# Fitting a nanobody to the helical face of an L7ae-like protein

A surface that mixes hydrocarbon with charge poses a double problem: a binder must cover the nonpolar patches without stranding the polar groups beside them. The target here, a 50S ribosomal protein L7ae-like protein from Oscillospiraceae, presented such a surface, with leucines and a proline lying among glutamines, acids and an arginine. All structures and effects below were predicted by computation, not measured, and real binding may differ.

Target sequence: MEDTHSLHPRVTGLRQTQKAVAKGLAARVYLACDADPALTEPLAQLCRQAGIPVEQGITMSRLGQACRIDVGCAAAAELKPQ

Starting nanobody: QVQLVESGGGLVQAGGSLRLSCAASGSTDSIFVMGWYRQAPGKERELVAAILVLGGVTYYADSVKGRFTISRDNAKNTVYLQMNSLKPEDTAVYYCAAGNDDSVTPYWGQGTQVTVSS

Structure prediction before any mutation:
């Protein structure tokens, strides 16, 4: 699951990422390291409970660029195939 | 716009208990997380506890695990912090916080003072 431009869909934003994780649809989650912990720490805990890999070394600016949006992004999820 | 109103602060003896409430009003449909910060004199504000609206997953700072419990009323946009086995080190202004939409900055209440005497 290393090919980010190939075949898997994604969602962006804290609320959409939380929904994907809660529904068992998330394969990997990114949480911005410079976002407020009140926003990201409970979602990180949810991911740990669900066994979902989390990357937390990315800034909001870089995550937004990786998701091809013009604004900073505090969270995103890569979704499972199908 | 989200408005947060804290209540339940006060003076309590060490070893005692206190329950804080935070009611959210305004544009509350998009709130996905609520929680509590505290700030003691001369210290920076620290995250104490938080709860996700969907699923109820909780987070606690290590300093309060086992003593504090965050909960949310399913029918209301109200979050509670039950604080047991209080210590003088818990003395602080406690602030309610909420994440709304995909905002990267929480909304804040005005704070409620908790003072734990020995």

Residues are numbered sequentially along each chain, not by an antibody scheme. Mutations always refer to the binder, and each variant was made from and compared with the incumbent, the best design up to that point.

## 1. p.Ala50Leu + p.Leu52Phe + p.Val53Leu

On the matter of these three CDR2 mutations, predicted binding suffered severely. Ala50 had rested on target Pro42, Leu52 had met target Gln18, Pro42 and Leu46, and Val53 had grazed Gln18. With all three enlarged, no reliable pose emerged. Crowding was a plausible cause, though no single mutation could be blamed.

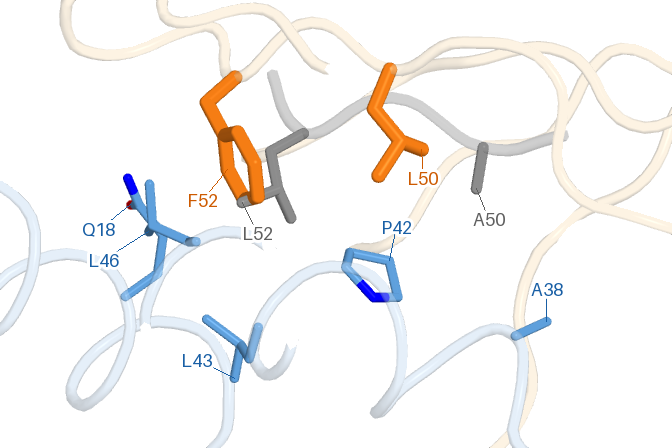
Mutations p.Leu52Phe and p.Ala50Leu near target Gln18, Pro42 and Leu46, with old side chains gray, new ones orange and target residues blue. Only one of the repeated predictions is pictured each time, with dashes for its possible hydrogen bonds; the text follows the consensus of the predictions, so the two can differ.

## 2. p.Tyr59Phe

This mutation was neutral for predicted binding. With or without its hydroxyl, the CDR2 ring lay against target Glu41 and Pro42, suggesting that the aromatic face supplied the useful contact. Tyr59 was retained.

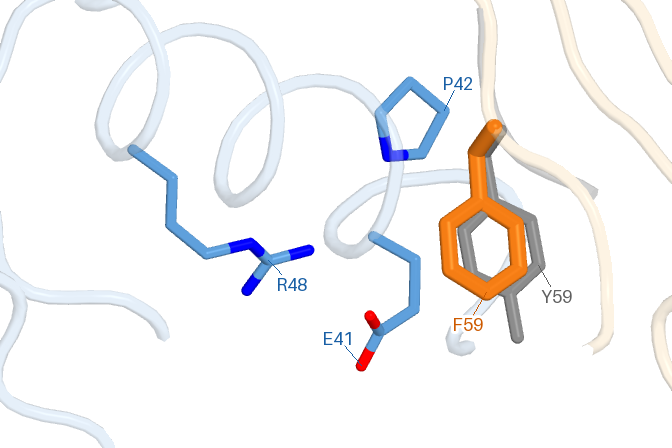
Mutation p.Tyr59Phe beside target Glu41, Pro42 and Arg48.

## 3. p.Val57Thr

Computed binding under p.Val57Thr was improved. Like valine, threonine packed against target Gln45 and Leu46, while binder Val33 lost touch with Pro42 and binder Leu52 with Leu46. Exchanging a methyl for a hydroxyl may have suited this partly polar edge while keeping the branched shape, although the contacts did not explain the gain. The variant became the incumbent.

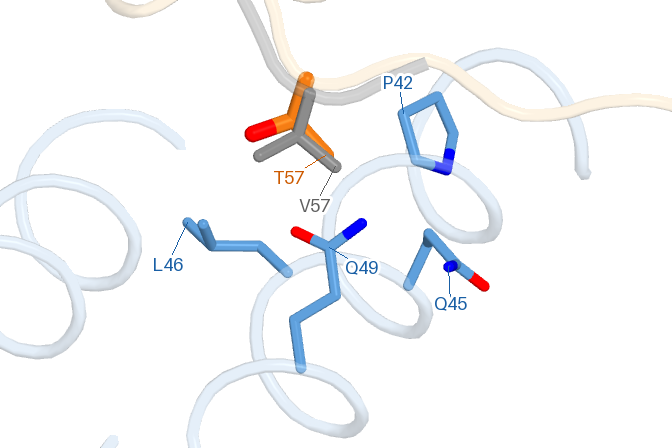
Mutation p.Val57Thr with target Pro42, Gln45, Leu46 and Gln49.

## 4. p.Phe32Leu + p.Thr57Arg + p.Tyr59Asp

With this combination, modelled binding suffered badly, and no credible pose remained. Phe32 of CDR1 had covered target Leu14, Arg15 and Gln18. The variant removed that ring, put a long cation where Thr57 had met target Gln45 and Leu46, and replaced the ring over target Glu41 with a like-charged acid. Any of these could have contributed.

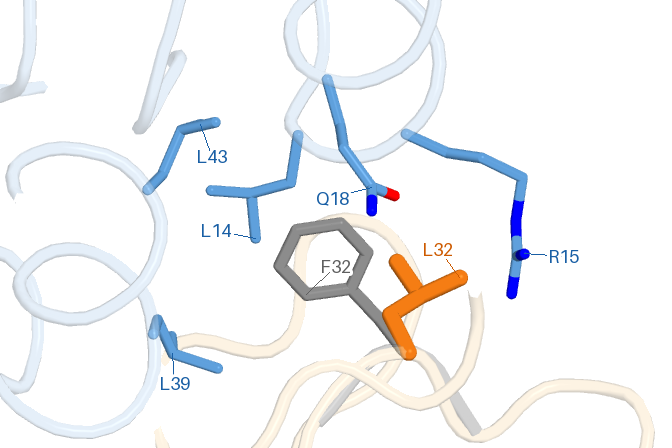
Mutation p.Phe32Leu, laid onto the earlier design's pose, with target Leu14, Arg15, Gln18, Leu39 and Leu43.

## 5. p.Leu54Ile + p.Asp101Glu + p.Val104Thr

This set was favorable for predicted binding. In CDR2, Ile54 kept the backbone hydrogen bond to target Gln18 and added packing against Arg15. In CDR3, Glu101 preserved the salt bridge to Arg15, and Thr104 stayed on target Met60. Binder Phe32 also reached target Leu43. A closer fit around the arginine may have helped, but the credit could not be divided. All three were carried forward.

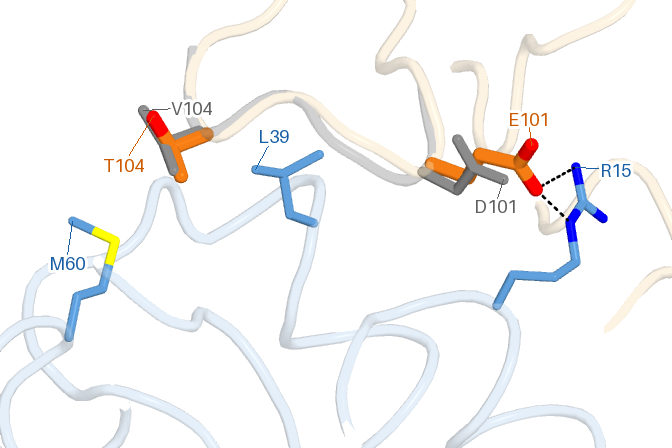
Mutations p.Val104Thr and p.Asp101Glu with target Arg15, Leu39 and Met60.

## 6. p.Leu52Ala + p.Tyr59Asp + p.Asn100Leu

Expected binding under these mutations was greatly impaired, and the variant could not be placed with confidence. Leu52 and Tyr59 had both covered target Pro42, whereas Asn100 in CDR3 had only brushed target Leu14 and Leu39. Asp59 had now appeared in two heavy losses, consistent with lost ring packing and repulsion from target Glu41, but not proof of either.

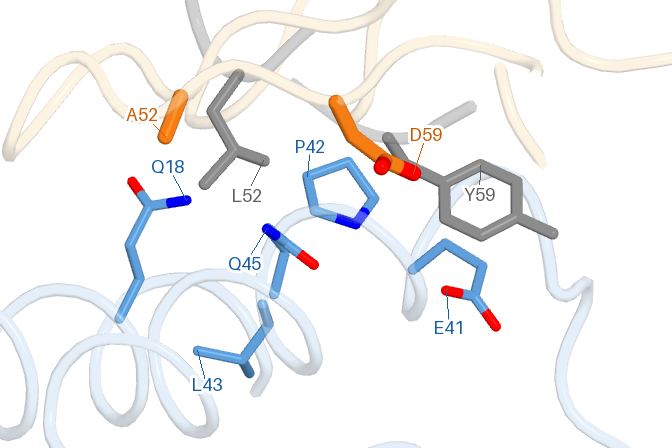
Mutations p.Tyr59Asp and p.Leu52Ala with target Gln18, Glu41, Pro42, Leu43 and Gln45.

## 7. p.Thr57Leu

As for p.Thr57Leu, predicted binding suffered sharply. Leucine kept target Leu46 but lost Gln45, and binder Phe32 traded target Leu43 for Leu39. Since the equally nonpolar valine had held both Gln45 and Leu46, shape was the likelier problem: the site seemed to prefer a short side chain branched at the β-carbon.

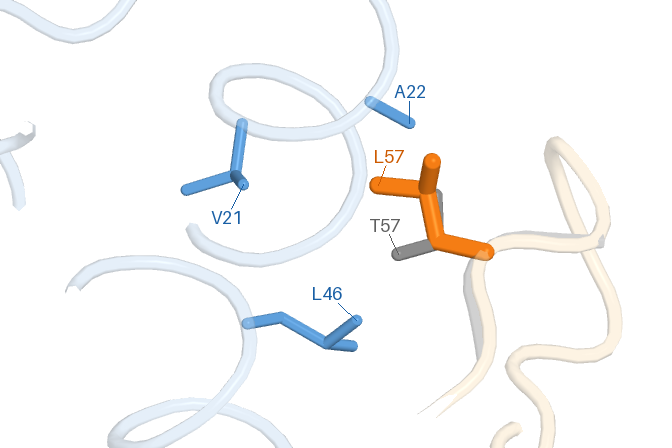
Mutation p.Thr57Leu, with the old binder laid onto the new pose, near target Val21, Ala22 and Leu46.

## 8. p.Ser30Tyr

This CDR1 mutation was neutral for computed binding. Serine had skimmed target Arg15, and tyrosine found no lasting partner, so its larger surface apparently went unused. Ser30 stayed.

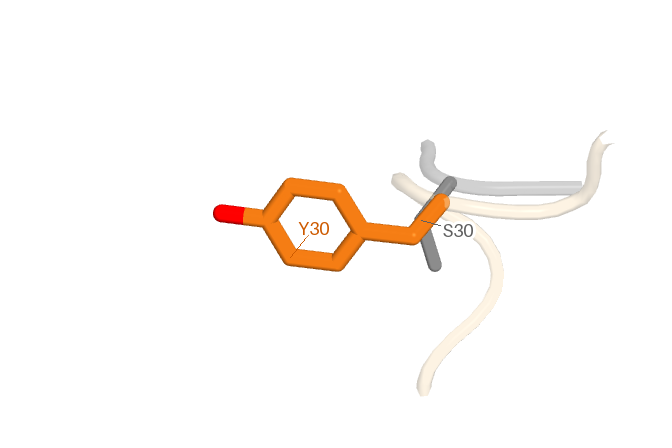
Mutation p.Ser30Tyr, with no target residue close enough to be drawn.

## 9. p.Leu52Ala

Modelled binding under p.Leu52Ala was preserved, although the pose shifted. Alanine kept target Gln18 but released Pro42. Binder Val33 moved from target Leu39 to Pro42, and Phe32 from Leu43 to Leu39. Binder Asp29 gained a backbone hydrogen bond with target Arg15, while binder Tyr37 lost its bond to target Asp36. These exchanges may have balanced out, and the mutation alone did not reproduce the loss in variant 6. Leu52 was kept.

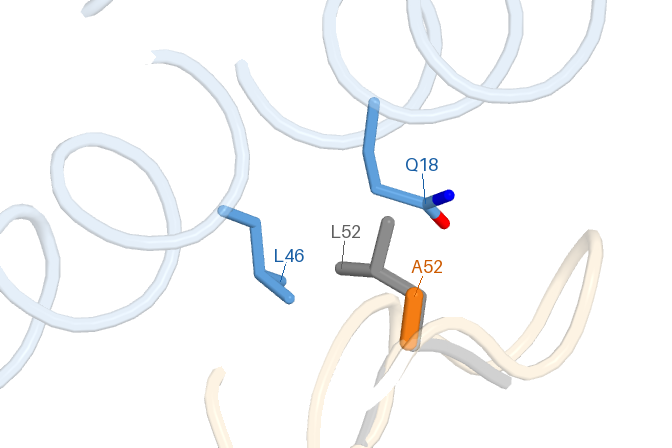
Mutation p.Leu52Ala, with the old binder laid onto the new pose, beside target Gln18 and Leu46.

## 10. p.Glu101Gly

On the matter of p.Glu101Gly, predicted binding was essentially unaffected. Glycine gave up the salt bridge and only grazed target Leu14 and Arg15. Binder Ser30 gained a backbone hydrogen bond with Arg15, and Phe32 left target Leu43. The new bond may have compensated, or the ion pair may have been worth little, as is common where water competes. Glu101 remained.

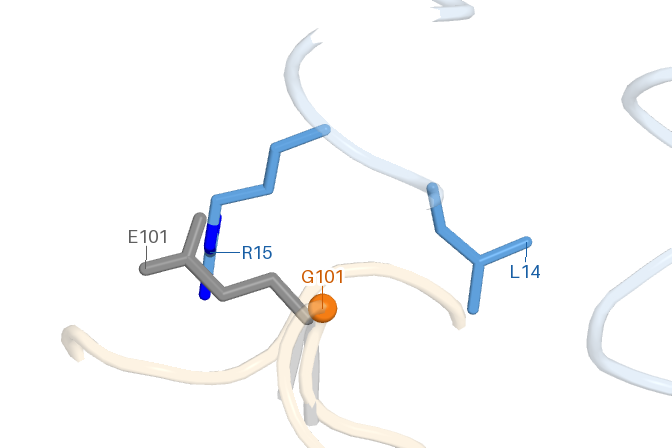
Mutation p.Glu101Gly with target Leu14 and Arg15.

## 11. p.Ile54Leu + p.Thr57Val + p.Glu101Asp

This triple reversion was unfavorable for expected binding. Leu54 kept its backbone bond to target Gln18 but no longer packed on Arg15, while Val57 and Asp101 retained their predecessors' partners. The decline agreed with the earlier preference for Thr57, and the lost arginine contact may have added to it. The incumbent stood.

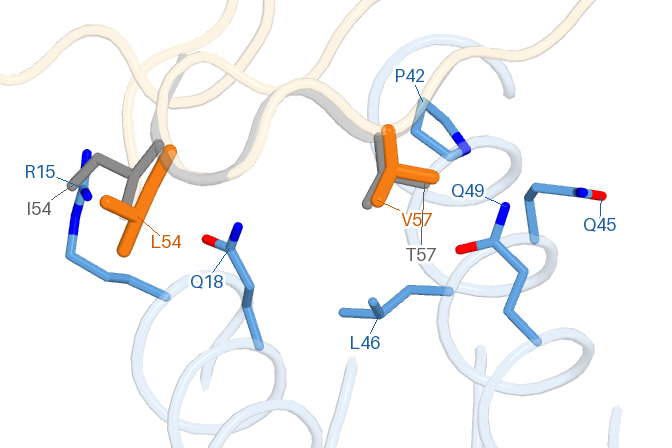
Mutations p.Thr57Val and p.Ile54Leu with target Arg15, Gln18, Gln45 and Leu46.

## 12. p.Thr105Ser

Predicted binding under p.Thr105Ser was preserved. Both residues made only glancing contact from CDR3 to target Leu39, so the missing methyl probably had buried little. Thr105 was retained.

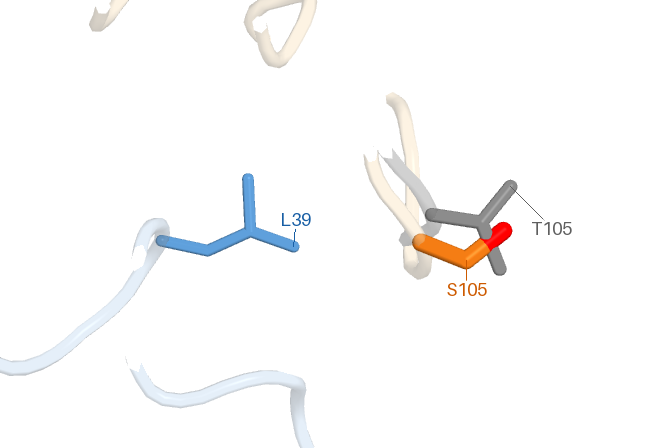
Mutation p.Thr105Ser near target Leu39.

## 13. p.Ala50Ser

With p.Ala50Ser, computed binding suffered heavily. Alanine had packed on target Pro42, but serine merely brushed Ala38 and Pro42, and binder Phe32 lost target Leu43. A hydroxyl facing hydrocarbon may shed water without finding a replacement partner. Together with variant 1, this suggested a tight, nonpolar niche, and Ala50 stayed.

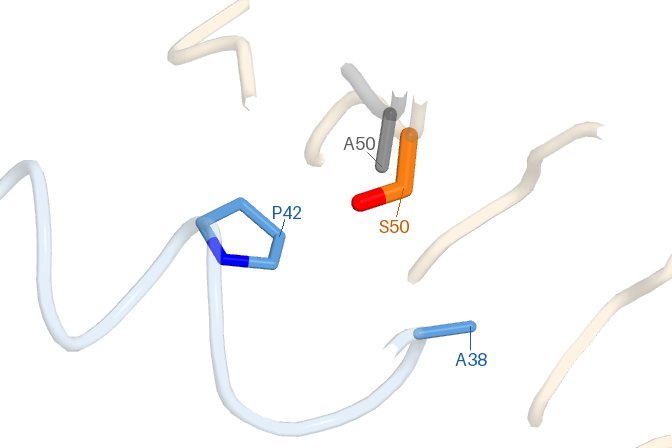
Mutation p.Ala50Ser facing target Ala38 and Pro42.

## 14. p.Pro106Leu

This CDR3 mutation was strongly favorable for predicted binding. In the incumbent, proline had packed only against target Asp36; leucine kept that contact and extended over Ala38 and Leu39. Its longer side chain probably buried a nonpolar patch that the compact ring had covered poorly. The variant became the incumbent.

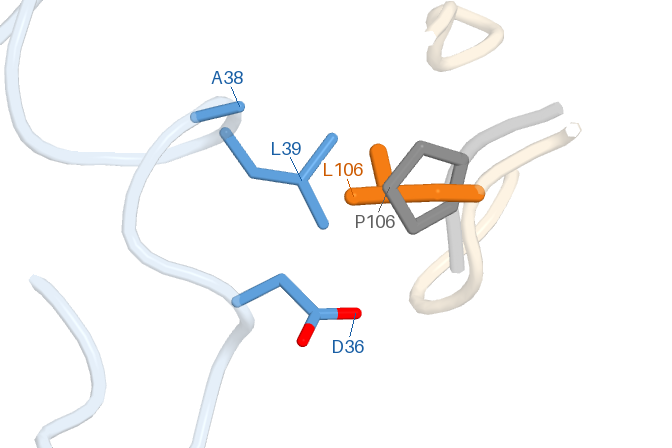
Mutation p.Pro106Leu with target Asp36, Ala38 and Leu39.

## 15. p.Thr105Ser

Modelled binding under p.Thr105Ser, now next to Leu106, was again preserved. Threonine and serine alike just reached target Asp36 and Leu39, so the position appeared to remain peripheral. The mutation was not adopted.

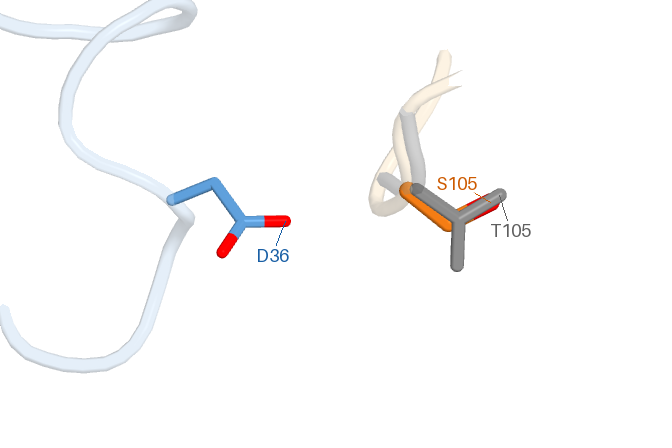
Mutation p.Thr105Ser near target Asp36.

## 16. p.Asn100Leu

On the matter of p.Asn100Leu, predicted binding was about unchanged. Leucine, like asparagine, only skirted target Leu14, and Asn100 was kept. Two mutations from variant 6 had now been tolerated singly, this one in a later background, leaving Asp59 or the combination as the likeliest cause of that loss.

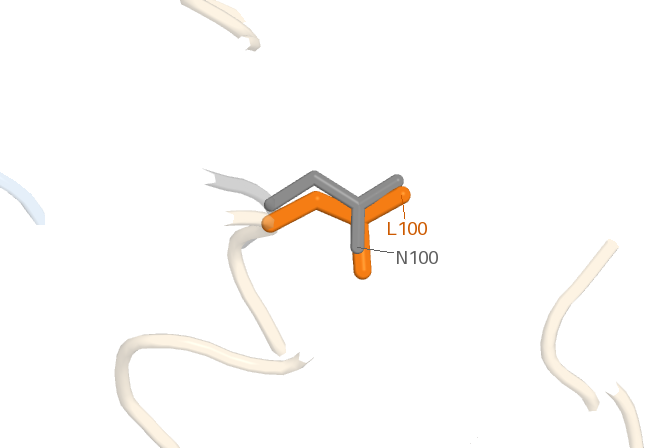
Mutation p.Asn100Leu, with no target residue close enough to be drawn.

## What this target wants from a binder

The best design was variant 14, carrying p.Leu54Ile + p.Val57Thr + p.Asp101Glu + p.Val104Thr + p.Pro106Leu. Its interface was modelled with confidence, and its predicted binding was far better than that of the starting nanobody.

Final sequence: QVQLVESGGGLVQAGGSLRLSCAASGSTDSIFVMGWYRQAPGKERELVAAILVIGGTTYYADSVKGRFTISRDNAKNTVYLQMNSLKPEDTAVYYCAAGNEDSTTLYWGQGTQVTVSS

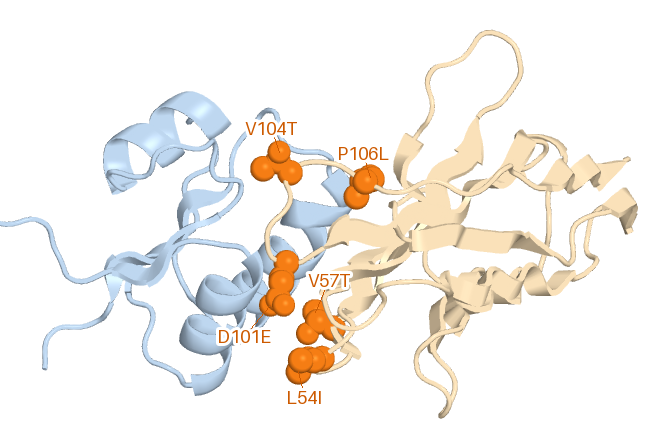
The final complex, with the target pale blue, the binder pale orange and side chains that differ from the start as orange spheres.

The predictions favored close nonpolar cover of the target from Ala38 to Pro42: leucine at binder position 106 over Ala38 and Leu39, alanine at 50 near Pro42, and an aromatic ring at 59 against Glu41 and Pro42. Binder Val33 and the framework residues Tyr37 and Leu47, never varied, completed this region, with Tyr37 hydrogen-bonded to the backbone of target Ala38.

Around it, the preferred design placed a small, β-branched threonine at 57 against target Gln45 and Leu46, Phe32 across target Leu14, Arg15, Gln18 and Leu43, and the backbone of Ile54 on Gln18. Glu101 paired with target Arg15, though that charge appeared dispensable, and Thr104 met target Met60. Positions 30, 100 and 105 tolerated the substitutions tried, and 52 tolerated shortening.

The predictions argued against a hydroxyl at 50 and a leucine at 57. Less certainly, because these were seen only in combinations, they also disfavored enlarging several CDR2 residues at once and placing an acid at 59 beside target Glu41.